# Mutations in an antibody Fv against an Exiguobacterium DUF2187 domain-containing protein

Target: MGVSEEFLVGDIVKSTREGWVAEVTAVLTNTVIGDVSIMEEFQQLGLEFEKQVLLKSELELIERAS

Starting Fv: VH: QVQLQESGPGLVKPSETLSLTCTVSGGPIRSGKYDWGWIRQPPGKGLEWIGSIRHSGSTNYNPSLKSRVTISVDTSKNQFSLKMNSMTAADTAVYYCARLVRLISYYSTSSPHVRVDYWGQGTLVTVSS VL: QSALTQPPSVSGAPGQRVAISCTGSSANIGAGSPVHWYQQLPRTAPKLLIYGNDKRPSGVPDRFSGSQSGTSASLVITGLQPEDEADYFCQSTDSSTGAVVFGTGTKVTVL

Predicted starting complex, target first:
């Protein structure tokens, strides 16, 4: 497991494959569940929640939960 | 529908501390999408941002007020609060709590920019002996 | 942190066009920080009118429009209506500190 692959619920992460930013809502073995409705682009579409399955290996930590 | 409601005393004596609480209903305060802010407006005058807090507890304050302002959050009660020390007549104003939308995008992930999407109703705080 | 500068008042007859300027600095609007606009009717809380310089939220008529250039922004109201009589505030952010900065406010009077 690489240094930036230790993710926590509440972390804000960036997925380079998908071009998304997400708030982590669950952490699994090789993936996280991320809510992409945090992005302004999705808020403009009126989405309150938009959960996506994201591979940990493709994520960059942007903001640590507390 | 999200609603914000200020509560606290409407009258504060000079030199004393203002204490206000904002109760958020219709949505959880625990969300990385938002900052939670306090904004005031003296009668007949403009808007002044006091400060804001994230659900994590991370704060940002107006530099001109920072020395006497503390904002706190209680996610279990879905509330956030303002304390402002050393009140004077110049602090008489309508105080609003507010939900601030963080402007996060793929190319702007560290952006500090916000806009206000929900305002509380406002509560008049008068500083008088 | 200095407020964004707006004219204290503007006026127009029904159906006319009015424009409200919002002048900031290199620390906020000039650094690329987006500008938002709020309408405040008498004795009410402000409400969002324009965001991201030029975007309208749902329910805001298309006679309201916004723009940004350099260190300044502008709100334009075309087809002025009596119900547009209100105070209007611009808002941006200091790009280095994240401080929220409001404009000084403009009273729009419908003649």
């Amino acid at each position: 497991m690489g240094v930036s692959e230790e993710f926590l619920v509440g972390d804000i992460v960036k997925s380079t494959r998908e071009g998304w930013v997400a708030e982590v809502t669950a952490v699994l073995t090789n993936t996280v569940i991320g809510d992409v409705s945090i992005m302004e682009e999705f808020q403009q579409l009126g989405l309150e929640f938009e959960k996506q399955v994201l591979l940990k290996s493709e994520l960059e930590l942007i903001e640590r939960a507390s | 529908q999200v609603q914000l409601q200020e509560s606290g005393p409407g009258l504060v004596k000079p030199s004393e501390t203002l204490s206000l609480t904002c109760t958020v209903s219709g949505g959880p305060i625990r969300s990385g999408k938002y900052d939670w802010g306090w904004i005031r407006q003296p009668p007949g005058k403009g808007l002044e941002w006091i400060g804001s807090i994230r659900h994590s507890g991370s704060t940002n304050y107006n530099p001109s007020l920072k020395s006497r302002v503390t904002i706190s959050v209680d996610t279990s009660k879905n509330q956030f609060s303002l304390k402002m020390n050393s009140m004077t007549a110049a602090d008489t104003a309508v105080y609003y709590c507010a939900r601030l939308v963080r402007l996060i995008s793929y190319y702007s992930t560290s952006s500090p920019h916000v806009r206000v999407d929900y305002w509380g109703q406002g509560t008049l705080v008068t500083v008088s002996s | 942190q200095s407020a964004l500068t707006q004219p204290p008042s503007v006026s127009g007859a029904p159906g006319q066009r009015v424009a409200i300027s919002c002048t900031g600095s290199s620390a906020n609007i000039g650094a690329g920080s987006p500008v938002h606009w709020y309408q405040q009717l008498p004795r009410t809380a402000p409400k969002l009118l324009i965001y991201g310089n030029d975007k309208r939220p749902s329910g805001v008529p298309d006679r309201f429009s916004g723009s940004q250039s350099g260190t300044s922004a502008s709100l334009v109201i075309t087809g002025l209506q009596p119900e547009d009589e209100a105070d209007y505030f611009c808002q941006s952010t200091d790009s280095s500190t994240g401080a929220v900065v409001f404009g000084t406010g403009t009273k729009v009077t419908v003649l």

The site comprised strand and loop residues and a short helical turn. VH CDR-H3 lay against target Lys14, Gly19–Val21, Ile38, Glu40 and Ile62, while VH Arg54 and Arg102 paired with target Glu63. Binder residues are labelled VH or VL, and numbering is sequential along each chain. All structures and binding effects were computed, and none was measured.

## Trial 1: VH I104W

VH Ile104 packed against target Val21 and Ile38, with a backbone hydrogen bond to Glu40. Summary for I104W: a predicted improvement, which became the working design. The tryptophan kept these contacts, reached target Ile12 and added a backbone bond to Ile38. The pose shifted, sacrificing CDR-H1 hydrogen bonds, but the larger ring probably covered this hydrophobic patch better.

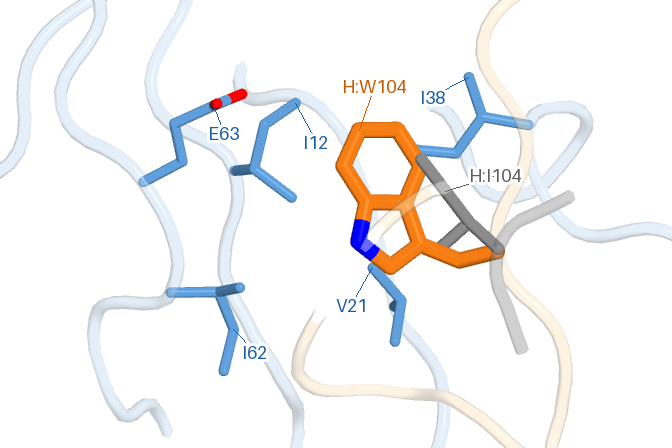
VH I104W beside target Ile12, Val21, Ile38, Ile62 and Glu63, with the old side chain gray, the new one orange and the target blue. Here and below, any dashes link polar atoms that lie close in one sampled model; the text counts only contacts that most of the models share.

## Trial 2: VH S105L

VH Ser105 rested against target Glu40. The variant was predicted to bind far worse and was dropped. No reliable pose emerged, so contacts could not explain the result; leucine may be too bulky for this polar spot.

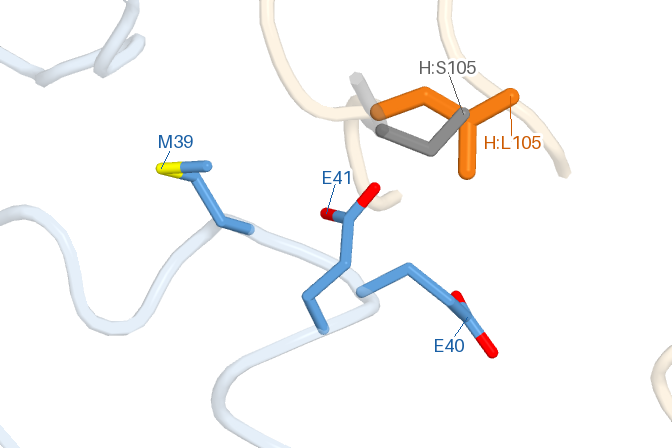
VH S105L with target Met39, Glu40 and Glu41.

## Trial 3: VH R102S

VH Arg102 formed a salt bridge with target Glu63. The model suggested that R102S left affinity far lower, and arginine stayed. Serine only grazed target Ile38, and the bridge from VH Arg115 to target Glu40 also disappeared. A short, neutral side chain presumably could not replace the charge pair.

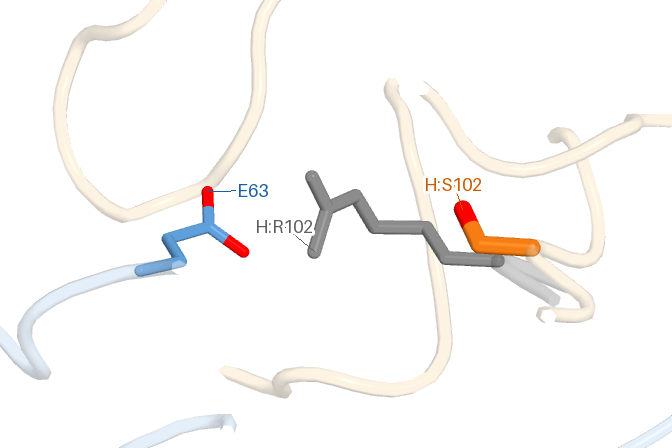
VH R102S with target Glu63.

## Trial 4: VH L103F and VL R56K

VH Leu103 contacted target Ile38, Glu40 and Gln43; VL Arg56 had no stable contact. This binder was predicted to bind more weakly than the working design and was discarded. VL Lys56 gained a backbone hydrogen bond to target Gln44, but VH Phe103 retained only Glu40, and the VH Arg115 bridge broke. The rigid ring may have fitted poorly, although neither mutation was tested alone.

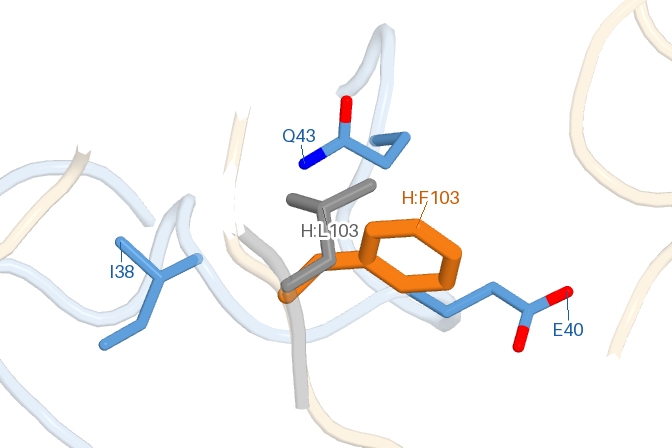
VH L103F with target Ile38, Glu40 and Gln43.

## Trial 5: VH R102Y

Tyrosine replaced VH Arg102, the partner of target Glu63. Per the model, R102Y severely impaired recognition, and it was rejected. The complex could not be placed with confidence. Since serine had also fared badly, the missing charge seemed a likelier cause than size.

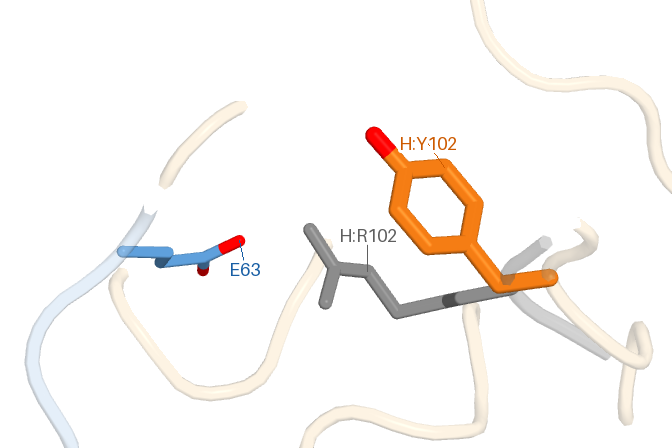
VH R102Y with target Glu63.

## Trial 6: VH R102N and Y106E

VH Arg102 paired with target Glu63, while VH Tyr106 lay against target Gly19, Trp20, Met39 and Glu41, hydrogen-bonding to Trp20 and Glu41. Bearing both substitutions, the binder was predicted to bind far less strongly, and neither was kept. No dependable pose was found. Removing a positive charge and adding a negative one probably suited this acidic surface poorly.

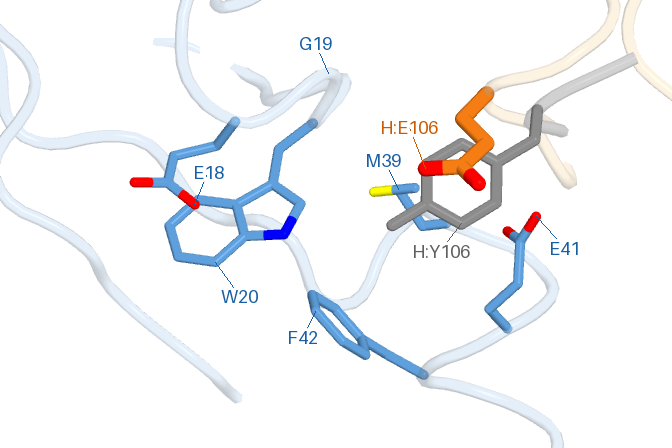
VH Y106E with target Glu18, Gly19, Trp20, Met39, Glu41 and Phe42.

## Trial 7: VH Y106F, VH T109S and VL Y51K

VH Tyr106 occupied the patch around target Trp20, VH Thr109 touched target Lys14 and Val21, and VL Tyr51 brushed target Glu40 and Gln44. The combination was a predicted improvement and became the working design. VH Phe106 gave up the hydrogen bond to Trp20 but added packing against target Phe42. VH Ser109 left Val21 yet kept a hydrogen bond to Lys14, and VL Lys51 remained peripheral. Better nonpolar packing or added positive charge may have helped, but no mutation was isolated.

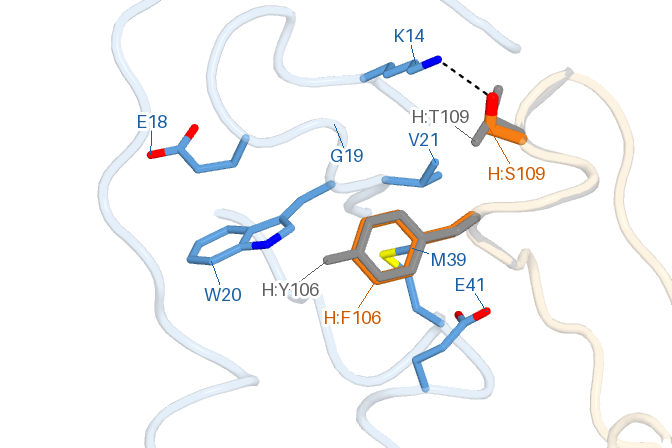
VH Y106F and T109S with target Lys14, Glu18, Gly19, Trp20, Val21, Met39 and Glu41.

## Trial 8: VH S56D, W104F and S109T

VH Ser56 made no lasting contact, Trp104 covered target Ile12, Val21 and Ile38, and VH Ser109 hydrogen-bonded to target Lys14. The variant was predicted to bind much worse and was set aside. VH Asp56 made no contact either, Phe104 kept the same partners, and Thr109 reached target Ile62 but lost the Lys14 bond. The pose moved and the VH Arg115 bridge broke. The smaller ring, the lost bonds or the added negative charge could each have contributed.

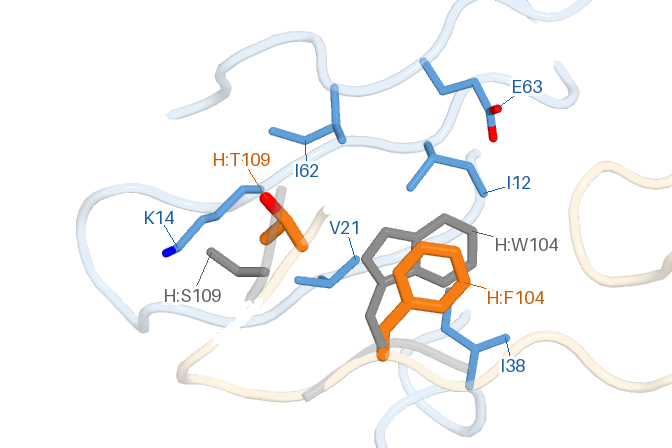
VH W104F and S109T with target Ile12, Lys14, Val21, Ile38, Ile62 and Glu63.

## Trial 9: VH R102N

Asparagine alone now replaced VH Arg102, opposite target Glu63. The model put affinity far below that of the working design, which stood. Asparagine made only glancing contact with target Ile38 and Gln43, and neighbouring VH Leu103 lost its packing on both. Polarity without charge and reach appeared insufficient.

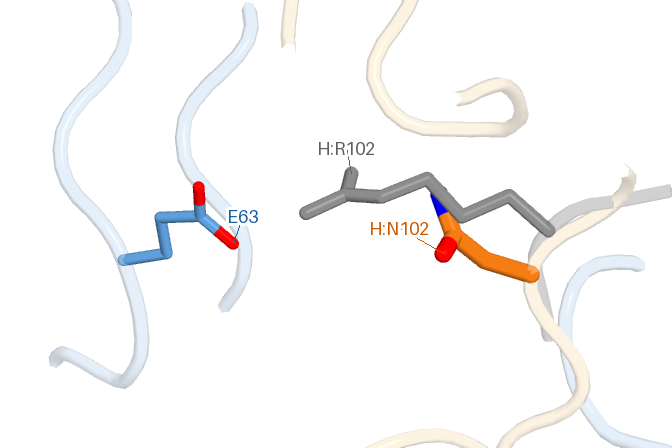
VH R102N with target Glu63.

## Trial 10: VH F106V

VH Phe106 contacted target Gly19, Trp20, Met39, Glu41 and Phe42. This binder was predicted to bind about as strongly as the working design, and phenylalanine was retained. Valine kept only Met39 and Glu41, including the backbone hydrogen bond, while VH Ser105 gained a bond to target Glu41. That bond may have offset the lost packing, and a ring appeared dispensable.

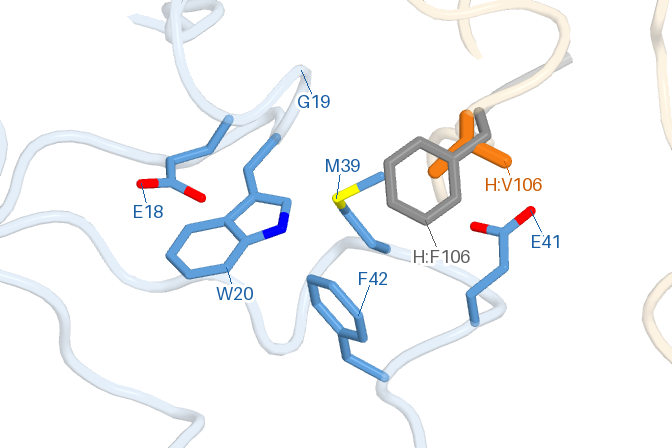
VH F106V with target Glu18, Gly19, Trp20, Met39, Glu41 and Phe42.

## Trial 11: VL G52F

VL Gly52 lay at the edge of target Glu40. Per the model, G52F probably impaired recognition, so glycine stayed. The ring packed against target Glu40 and Gln44, but VH Arg115 lost its bridge and VH Phe106 left target Phe42. A side chain here may have disturbed the pairing at Glu40.

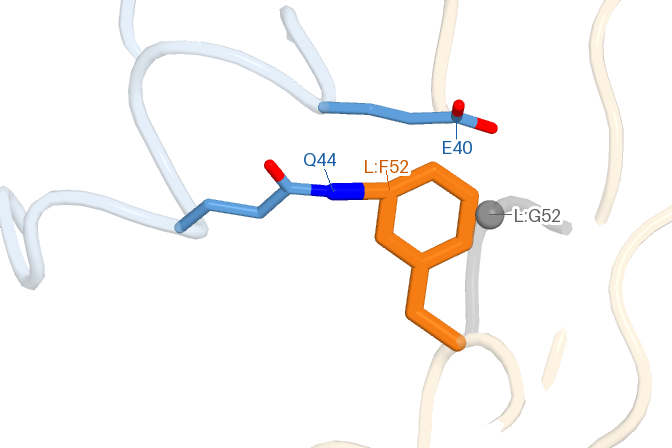
VL G52F with target Glu40 and Gln44.

## Trial 12: VH W104F, VH R115Y and VL A99S

VH Trp104 covered the target's Ile12 patch, VH Arg115 paired with target Glu40, and VL Ala99 had no steady partner. With these substitutions, the binder was predicted to bind far less strongly, and none was adopted. VH Phe104 lost the backbone bond to target Ile38, VH Tyr115 merely skimmed target Gln43, and VL Ser99 made no stable contact. The lost salt bridge and smaller ring were plausible but inseparable causes.

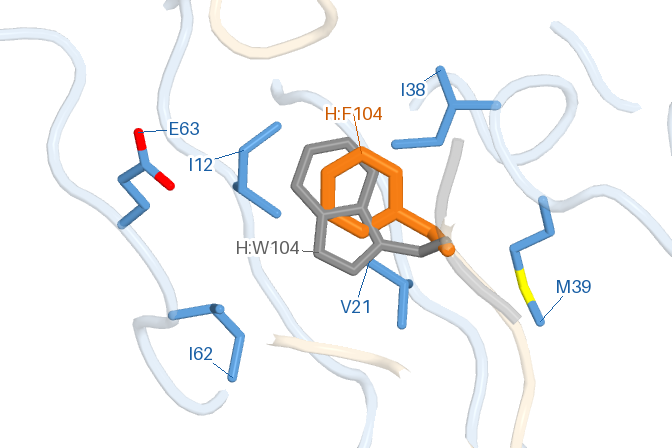
VH W104F with target Ile12, Val21, Ile38, Met39, Ile62 and Glu63.

## Trial 13: VH Y107H and S110Y

VH Tyr107 and Ser110 lightly touched target Glu41 and Ile62, respectively. Summary for the pair: a predicted improvement, carried forward as the working design. VH His107 had no stable contact, whereas Tyr110 packed against target Lys14, Glu60 and Ile62 and hydrogen-bonded to Glu60. VH His113 also gained packing on target Glu40. Tyrosine's ring and hydroxyl plausibly suited this mixed surface, although S110Y was not tested alone.

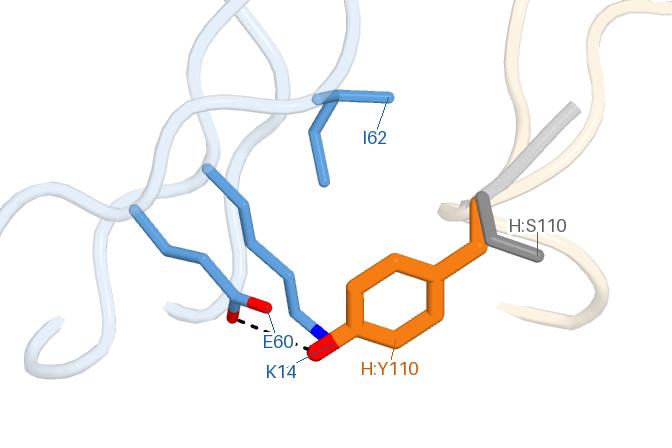
VH S110Y with target Lys14, Glu60 and Ile62.

## Trial 14: VH F106I and VL G52S

VH Phe106 spanned target Gly19, Trp20, Met39, Glu41 and Phe42, and VL Gly52 bordered target Glu40. The variant was predicted to bind worse and was not retained. VH Ile106 kept only Gly19 and Glu41. VL Ser52 hydrogen-bonded to Glu40, while VH His113 and Arg115 lost their bonds to it. Because valine had been tolerated at VH 106, disruption at Glu40 seemed the likelier cause, though this remained unproven.

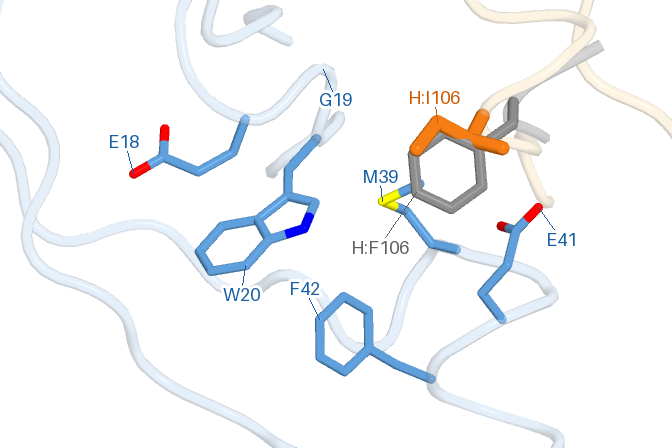
VH F106I with target Glu18, Gly19, Trp20, Met39, Glu41 and Phe42.

## Trial 15: VH L103M

VH Leu103 sat against target Ile38, Glu40 and Gln43. The model suggested that L103M lowered affinity, so leucine remained. Methionine kept these partners and added target Met39, and VH Lys33 gained a salt bridge to target Asp35. However, VH His113 lost its hydrogen bond to Glu40 and Arg115 its packing there, which may have outweighed the gains.

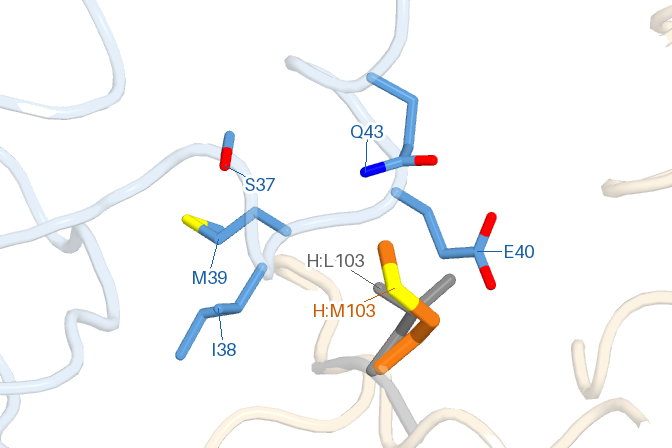
VH L103M with target Ser37, Ile38, Met39, Glu40 and Gln43.

## The resulting design

The best design came from trial 13 and carried VH I104W, Y106F, Y107H, T109S and S110Y with VL Y51K. It was predicted to bind far better than the starting Fv, with a confidently modelled interface.

Final Fv: VH: QVQLQESGPGLVKPSETLSLTCTVSGGPIRSGKYDWGWIRQPPGKGLEWIGSIRHSGSTNYNPSLKSRVTISVDTSKNQFSLKMNSMTAADTAVYYCARLVRLWSFHSSYSPHVRVDYWGQGTLVTVSS VL: QSALTQPPSVSGAPGQRVAISCTGSSANIGAGSPVHWYQQLPRTAPKLLIKGNDKRPSGVPDRFSGSQSGTSASLVITGLQPEDEADYFCQSTDSSTGAVVFGTGTKVTVL

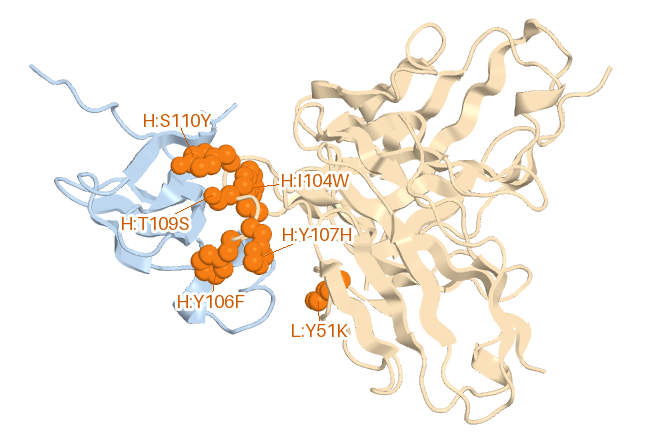
The whole final complex, with the target pale blue, the binder pale orange and side chains that differ from the start as orange spheres.

## What the predictions favored

The predictions favored a CDR-H3 combining hydrophobic packing with positive charge. Arginine at VH 102 paired with target Glu63, alongside VH Arg54, and every replacement at 102 fared far worse. Tryptophan at VH 104 covered target Ile12, Val21 and Ile38, and leucine was preferred at VH 103. VH 106 accepted phenylalanine or valine against target Met39 and Glu41. With less certain individual benefit, VH Ser109 bonded to target Lys14, and VH Tyr110 to target Glu60.

The predictions disfavored leucine at VH 105, replacing glycine at VL 52 and, tentatively, adding acidic residues. They also argued against disturbing VH His113 and Arg115 at target Glu40: every variant seen to lose the Arg115 salt bridge was predicted to bind worse, even when it gained contacts elsewhere.